Mutations in a minibinder against methionine--tRNA ligase

Target, methionine--tRNA ligase (possibly a single domain): MEENEELIDIEDFRKISIKTGKVLECEKVEKSRSLLRIVVDLGDEKRQIISSIYPSYKPDEMVGKILIVLANLKKAKFMGLESQGMLLAVDDQDTLSLLTTDRVVSSGLKVS

Starting binder, 77 residues: SKKEKLREYKEAKKALKEAKESGDPKKQQEAIQLARAFLDKFFGLEIPEELVKKKDGIFEEIEQSLSAIYLFPPNPQ

Computed backbone of the complex, before any changes:
Amino acid sequence: MEENEELIDIEDFRKISIKTGKVLECEKVEKSRSLLRIVVDLGDEKRQIISSIYPSYKPDEMVGKILIVLANLKKAKFMGLESQGMLLAVDDQDTLSLLTTDRVVSSGLKVS
Amino acid sequence: SKKEKLREYKEAKKALKEAKESGDPKKQQEAIQLARAFLDKFFGLEIPEELVKKKDGIFEEIEQSLSAIYLFPPNPQ
């Protein structure tokens, strides 16, 4: 990309639904070397998210984590698996790290 | 690299679009293989060859998988 970062208004940010989510289930996707199937509790609903974070994160360490979830993405399908949402993370080429809250909080809280 | 990933993503998207517009089964199979290779290389998604051999819906399913790339990694850039 050769373009500068585009500026947005606060109203653009308000279109985005970001919530805390608690991981309820996690398993490696069959026939994938990097995909995890993750079910998160968003407070008022459960959500399935497919994320390419294996093996940086393994299924057995995922359950119970409080993560930051982009919640208003359109639903997508991958080989019969549905995914709706994105786990926010950072990646510096040596370390992939999921975003979380600094203090322990419940799921389903709106991030602002 | 992030630059290589974006370039190969754009190539796969372009190949699928052109193959769809052409209606040419040969071009469609070539585009499917290019997209499949991209998904395998950058996301470890192994789409079985026998599934690719199905005619009904496979092109659209591959197209959907590629279009949903932003849902997988932290950032596909």
């Amino acid at each position: 990309m050769e373009e500068n970062e585009e500026l947005i208004d606060i109203e653009d940010f308000r279109k985005i639904s970001i919530k805390t989510g608690k991981v309820l289930e996690c398993e490696k996707v069959e026939k994938s070397r990097s995909l995890l199937r993750i079910v998160v509790d968003l407070g008022d609903e459960k959500r399935q998210i497919i994320s390419s974070i294996y093996p940086s994160y393994k299924p057995d360490e995922m359950v119970g984590k409080i993560l930051i979830v982009l919640a208003n993405l359109k639903k997508a399908k991958f080989m019969g698996l549905e995914s709706q949402g994105m786990l926010l993370a950072v990646d510096d080429q040596d370390t992939l790290s999921l975003l979380t809250t600094d203090r322990v909080v419940s799921s389903g809280l709106k991030v602002s | 690299s992030k630059k290589e990933k974006l370039r190969e993503y754009k190539e796969a998207k372009k190949a699928l679009k052109e193959a769809k517009e052409s209606g040419d089964p040969k071009k469609q199979q070539e585009a499917i293989q290019l997209a499949r290779a991209f998904l395998d290389k950058f996301f470890g998604l192994e789409i079985p060859e026998e599934l690719v051999k199905k005619k009904d819906g496979i092109f659209e399913e591959i197209e959907q998988s590629l279009s949903a790339i932003y849902l997988f990694p932290p950032n596909p850039q």

At the start, the binder's second helix and the following loop met a polar target loop, Lys31 to Ser34. Its fourth helix lay against a hydrophobic patch formed by target Ile50, Leu73, Ala76, Phe78 and Met79. All structures and outcomes here were computed, and none was measured. Each design mutated the incumbent, meaning the best binder so far, and was compared with it.

The first design was L6F+D40Y+F43L+I47P. Binder Asp40 had formed a salt bridge with target Arg33, Phe43 had met target Ser34 and Ser52, and Ile47 had touched target Met79, while Leu6 had no regular partner. The combination is expected to hurt and was dropped. The binder could not be placed reliably, perhaps because it gave up a charge pair and constrained a contact loop with proline.

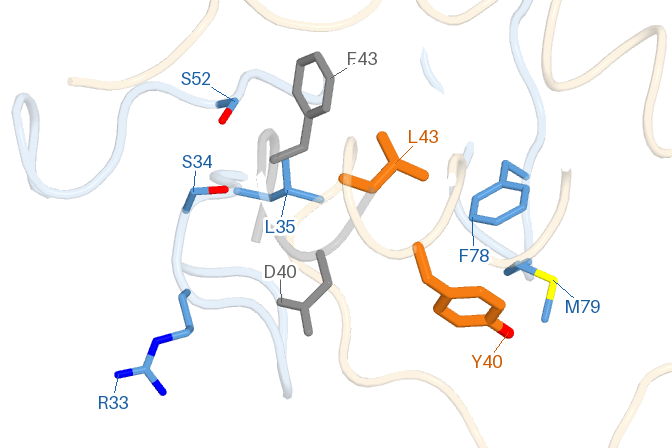
F43L and D40Y near target Arg33, Ser34 and Ser52, with old side chains gray, new ones orange and target residues blue. Here and below, any dashes link polar atoms that lie close in one sampled model; the text follows the consensus of the predictions, so the two can differ.

F43Y+I69L+F72Y+P73L changed the same Phe43, along with binder Phe72, which had lain against target Ile50 and Phe78 and bonded to Ser51 and Ser52. Binder Ile69 had only grazed target Phe78, and Pro73 target Ser52 and Met86. These mutations are expected to help, and the design became the incumbent. In a shifted pose, binder Leu69 met target Phe78, binder Leu73 took over target Ile50 and Phe78, and Tyr72 moved to target Ala76. Tyr43 added a backbone hydrogen bond to target Ser32. The two leucines may have covered the patch better, although binder Tyr70 lost its contacts.

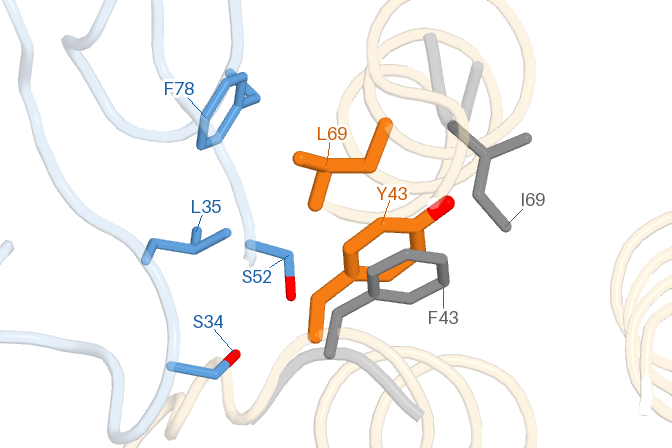
F43Y and I69L with target Ser34, Leu35, Ser52 and Phe78.

D40L+L69F replaced the binder's partner for target Arg33 and a leucine resting on target Phe78. This pair is expected to hurt, so the incumbent stayed. The pose moved, Leu40 hardly reached Arg33, and Phe69 settled against target Ile50 and Ser83. Salt bridges to Arg33 from binder Asp40 and Glu46 both disappeared, a plausible cost.

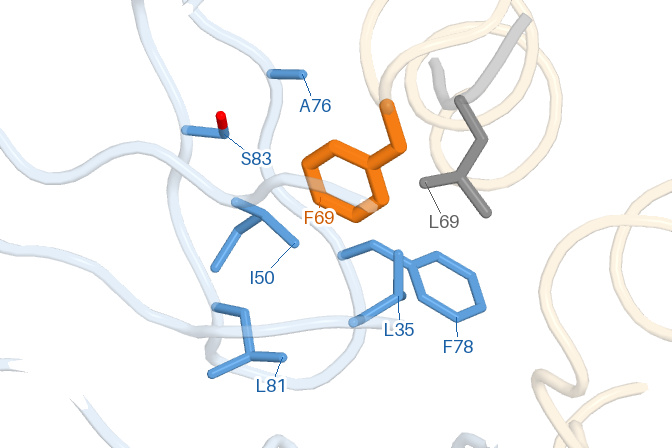
L69F among target Ile50, Ala76, Phe78 and Ser83.

In Y43E+A68Y, the old Tyr43 had bonded through backbone to target Ser32 and Ser34 and leaned on Ser52, while binder Ala68 had touched target Ala76 and Phe78. The change is expected to hurt badly and was discarded. No dependable pose emerged. A charge in place of a ring, or a bulky ring in alanine's space, could have been responsible.

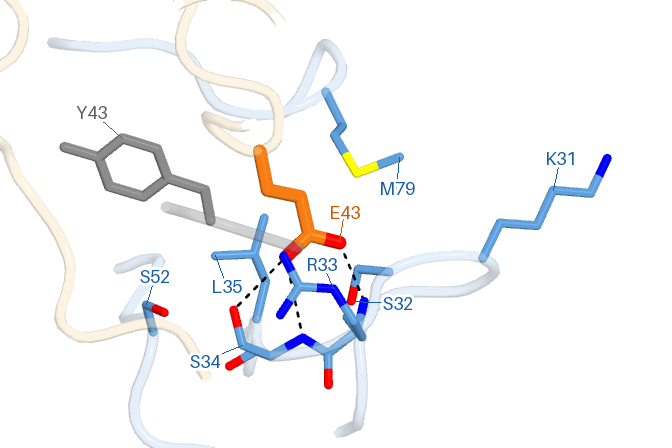
Y43E beside target Lys31 to Leu35, Ser52 and Met79.

I32M+P76T altered binder Ile32, which had no lasting target contact, and Pro76, which had rested on target Leu96. Together they are expected to help greatly, and both were carried forward. Met32 stayed off the interface, and Thr76 only brushed target Ser52 and Asp91. A hydrogen bond to the backbone of target Met79 passed from binder Glu61 to Ser65. These contacts did not explain so large a gain.

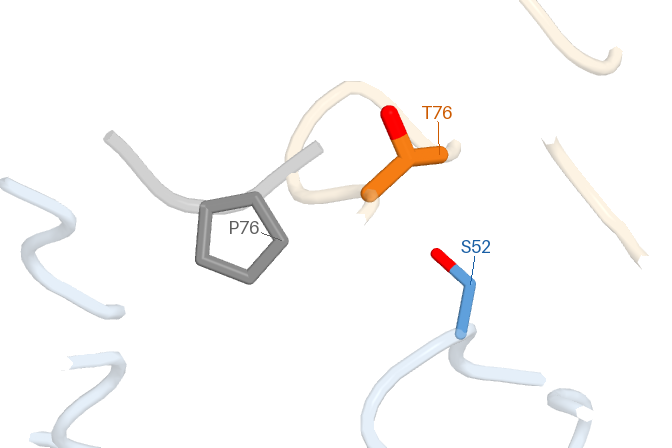
P76T near target Ser52, with the old binder laid onto the new pose.

Y43V+Q77S changed binder Tyr43, by then against target Leu35 and Ser52, and Gln77, which had hydrogen-bonded to target Ile53, Tyr54 and Ser56 and touched Leu96. This is expected to hurt severely, and the incumbent held. Val43 kept the backbone bonds and Leu35 but missed Ser52, and Ser77 found no stable partner. As the pose shifted, binder Tyr72 and Leu73 lost packing too. The shorter side chains probably lacked the necessary reach.

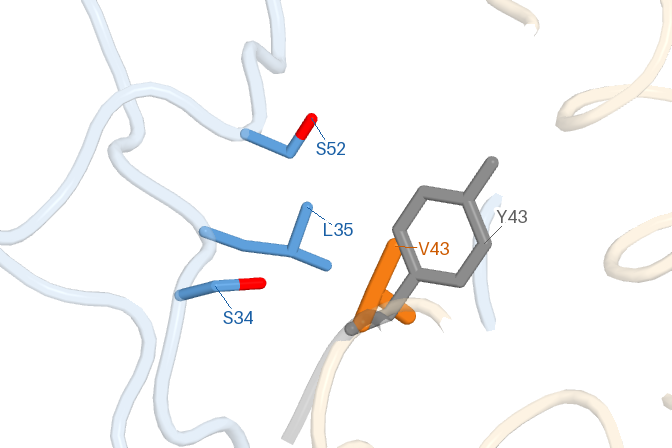
Y43V with target Ser34, Leu35 and Ser52.

Before S65Q+L73M, binder Ser65 had touched target Phe78 and bonded to the Met79 backbone, and binder Leu73 had covered target Ile50, Ser51 and Phe78. The pair is expected to hurt a great deal and was not kept. Yet Gln65 bonded to the backbones of target Lys77 and Met79, and Met73 reached target Leu35, Ile50, Ser52 and Phe78. Binder Ile47 left Met79, but the contacts gave no clear explanation.

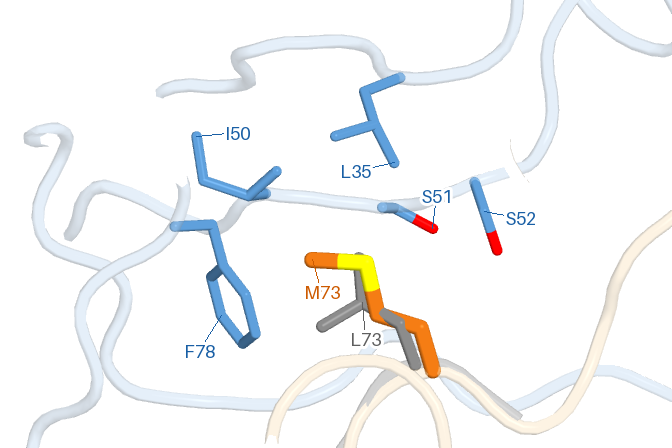
L73M among target Leu35, Ile50, Ser51, Ser52 and Phe78.

Y43F+E46D removed the hydroxyl from the binder ring on target Leu35 and Ser52 and shortened Glu46, which had skimmed target Lys31. These mutations are expected to hurt considerably and were dropped. Asp46 gained packing and a backbone bond with Lys31, but Phe43 retained only its bond to target Ser34, and binder Leu73 left target Ser51. The hydroxyl may have mattered, though it was not tested alone.

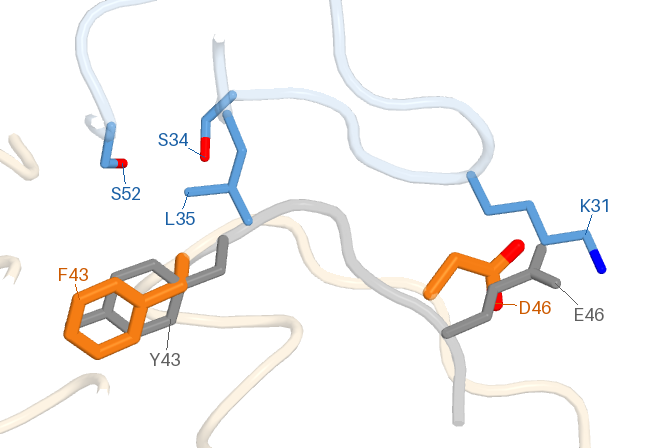
Y43F and E46D with target Lys31, Ser34, Leu35 and Ser52.

E8L+L39I involved the binder's first and second helices, where neither old residue had consistently touched the target. The change is expected to help, and this design became the incumbent. Both new residues also stayed clear, while binder Leu45 gained contact with target Ser32 and Gln64 bonded to the backbone of target Lys77. Any benefit was presumably indirect, perhaps through the packing of the helices.

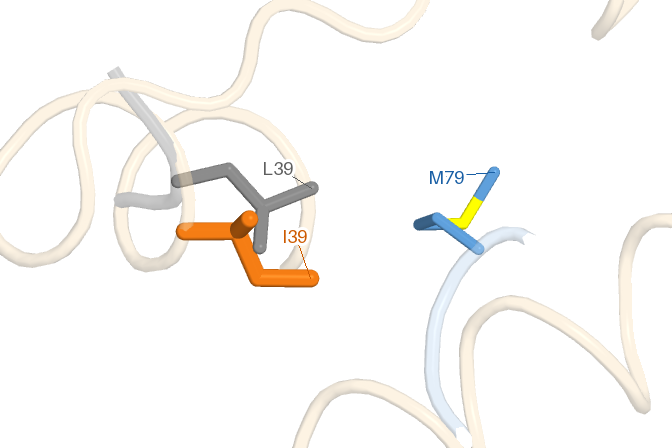
L39I shown with target Met79.

A68G+L69Y replaced two fourth-helix residues that had pressed against target Phe78. It is expected to hurt heavily and was set aside. Gly68 lost contact, Tyr69 only grazed target Leu73, and the shifted binder lost its hydrogen bonds to target Lys77 and Met79. Losing that grip on Phe78 was a likely cause, and glycine may also have loosened the helix.

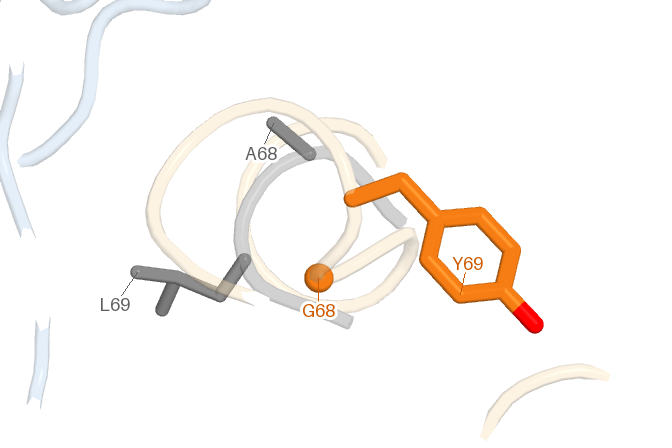
L69Y and A68G, with the old binder laid onto the new pose and no target residue near enough to draw.

S65I+A68V changed two binder residues on target Phe78, of which Ser65 had also touched target Met79 and bonded to its backbone. The mutations are expected to hurt, leaving the incumbent in place. Val68 stayed on Phe78 and Ile65 on Met79, but the hydrogen bond vanished and binder Glu61 left Met79. Larger, beta-branched side chains may have suited this close helical approach poorly.

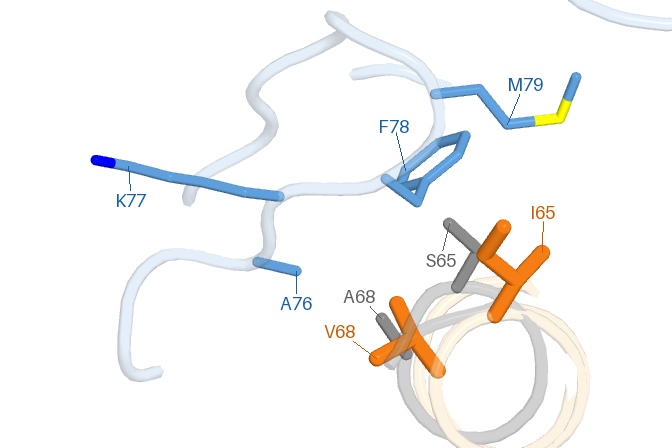
S65I and A68V against target Ala76 to Met79.

E46I+S65L replaced that same serine and binder Glu46, still at the edge of target Lys31. This pair is expected to hurt substantially and was rejected. Ile46 merely brushed target Lys31 and Arg33, while Leu65 touched target Phe78 and Met79 without the hydrogen bond. Binder Ile47 and Glu61 left Met79, and Gln64 lost target Lys77. As with glutamine and isoleucine, extra bulk at position 65 may have displaced its neighbors.

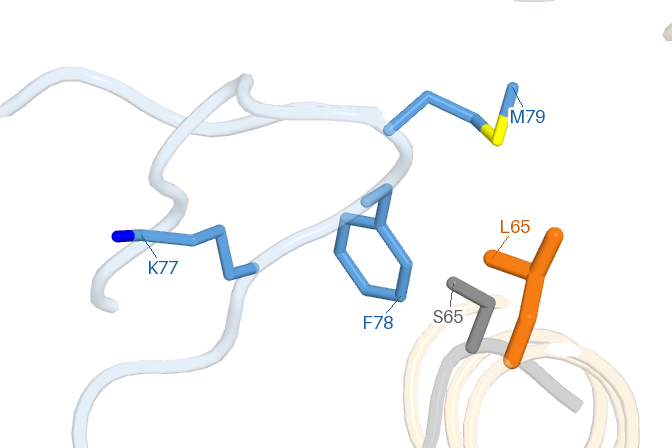
S65L beside target Lys77, Phe78 and Met79.

L73P+Q77Y altered the binder's tail, where Leu73 had covered target Ile50, Ser51 and Phe78, and Gln77 had touched target Pro55 and bonded to Ser56. The combination is expected to hurt greatly, so the incumbent remained. In a shifted pose, Pro73 scarcely met target Met86, and Tyr77 moved to target Asp91 and Leu96. The tail had probably lost both a hydrophobic and a polar anchor.

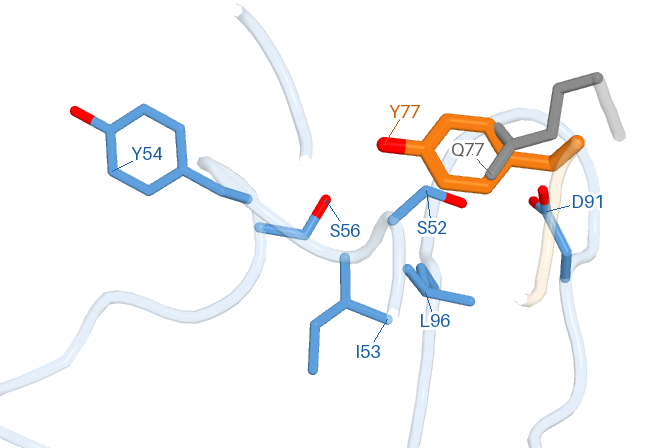
Q77Y near target Ser56, Asp91 and Leu96, with the old binder laid onto the new pose.

In G44R+E61D+L69P+T76S, binder Gly44 had shared a backbone hydrogen bond with target Arg33. Glu61, Leu69 and Thr76 had touched target Met79, Phe78 and, faintly, Ser52, respectively. The set is expected to hurt severely and was discarded. Its position on the target was uncertain. Proline may have broken the fourth helix, or the loop may have needed glycine's flexibility.

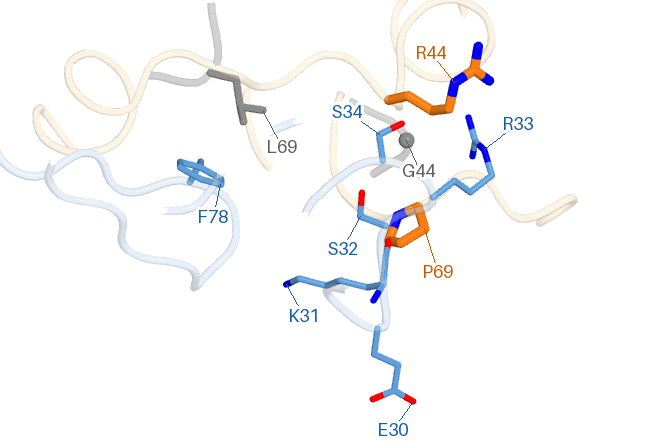
G44R and L69P near target Glu30 to Ser34 and Phe78, with the variant laid onto the earlier pose.

Y43F+Y72F removed hydroxyls from binder Tyr43, on target Leu35 and Ser52, and binder Tyr72, on target Leu73 and Ala76. Doing so is expected to hurt badly, and both tyrosines were retained. The phenylalanines kept the same partners, while binder Gln64 lost its bond to target Lys77 and Gln77 gained one to target Ser52. The contacts did not account for a penalty this large.

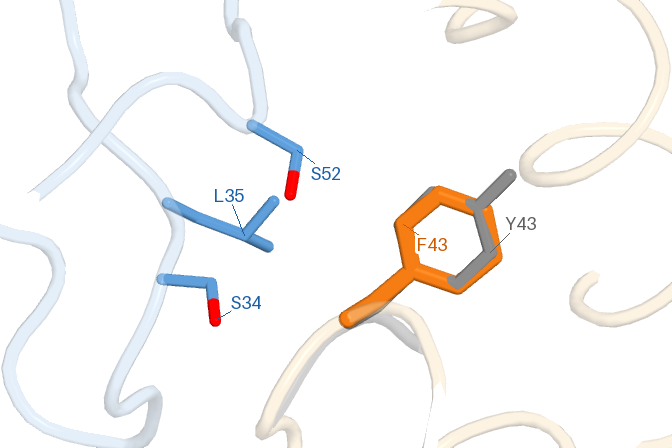
Y43F with target Ser34, Leu35 and Ser52.

Q64D+L69I changed binder Gln64, which had bonded to the backbone of target Lys77, and Leu69, which had rested on target Phe78. These mutations are expected to hurt considerably and were not kept. Ile69 still met Phe78, but Asp64 had no partner, binder Ser65 left target Met79, and Ala68 slid from target Phe78 to Ala76. Aspartate is shorter and lacks glutamine's hydrogen-bond donor, which may have loosened this edge of the interface.

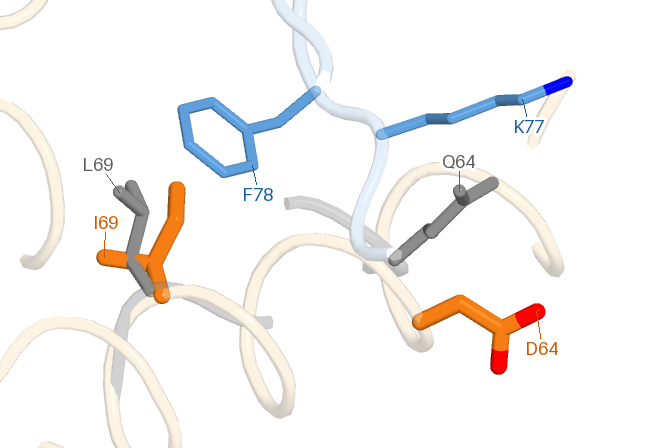
L69I and Q64D beside target Lys77 and Phe78.

The best design carried E8L+I32M+L39I+F43Y+I69L+F72Y+P73L+P76T, which together are expected to help greatly relative to the start.

Its sequence: SKKEKLRLYKEAKKALKEAKESGDPKKQQEAMQLARAFIDKFYGLEIPEELVKKKDGIFEEIEQSLSALYLYLPNTQ

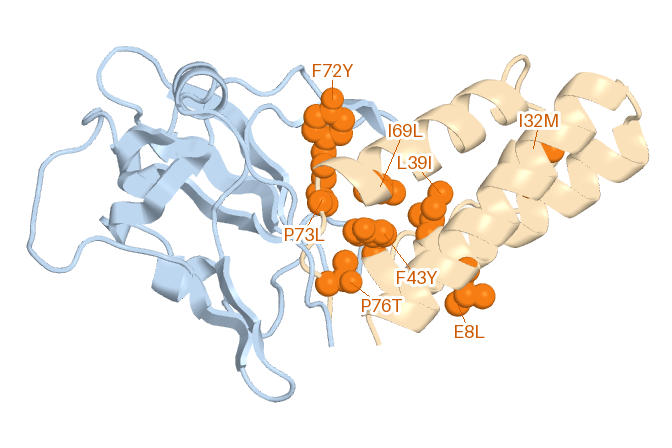
The whole final complex, with the target pale blue, the binder pale orange and side chains that differ from the start as orange spheres.

The predictions favored a binder that surrounded target Phe78 with a small Ala68 and leucines at 69 and 73, the latter also reaching target Ile50. Beside them, binder Gln64 and a compact Ser65 hydrogen-bonded to the backbone of target Lys77 and Met79, while binder Ile47 and Glu61 lay against Met79. At the polar loop, the favored binder paired an acidic Asp40 and the Gly44 backbone with target Arg33 and set Tyr43 on target Leu35 and Ser52. Binder Tyr72 covered target Leu73 and Ala76, and a long, polar Gln77 reached target Ser56.

Because mutations always came in groups, these preferences remained inferences, and some predicted gains came from positions with little or no target contact. The predictions disfavored designs that enlarged binder positions 65 or 68, put glycine or proline in the fourth helix, removed the acid at 40, shortened Gln64, or replaced Gln77, the tyrosines at 43 and 72, or the leucines at 69 and 73.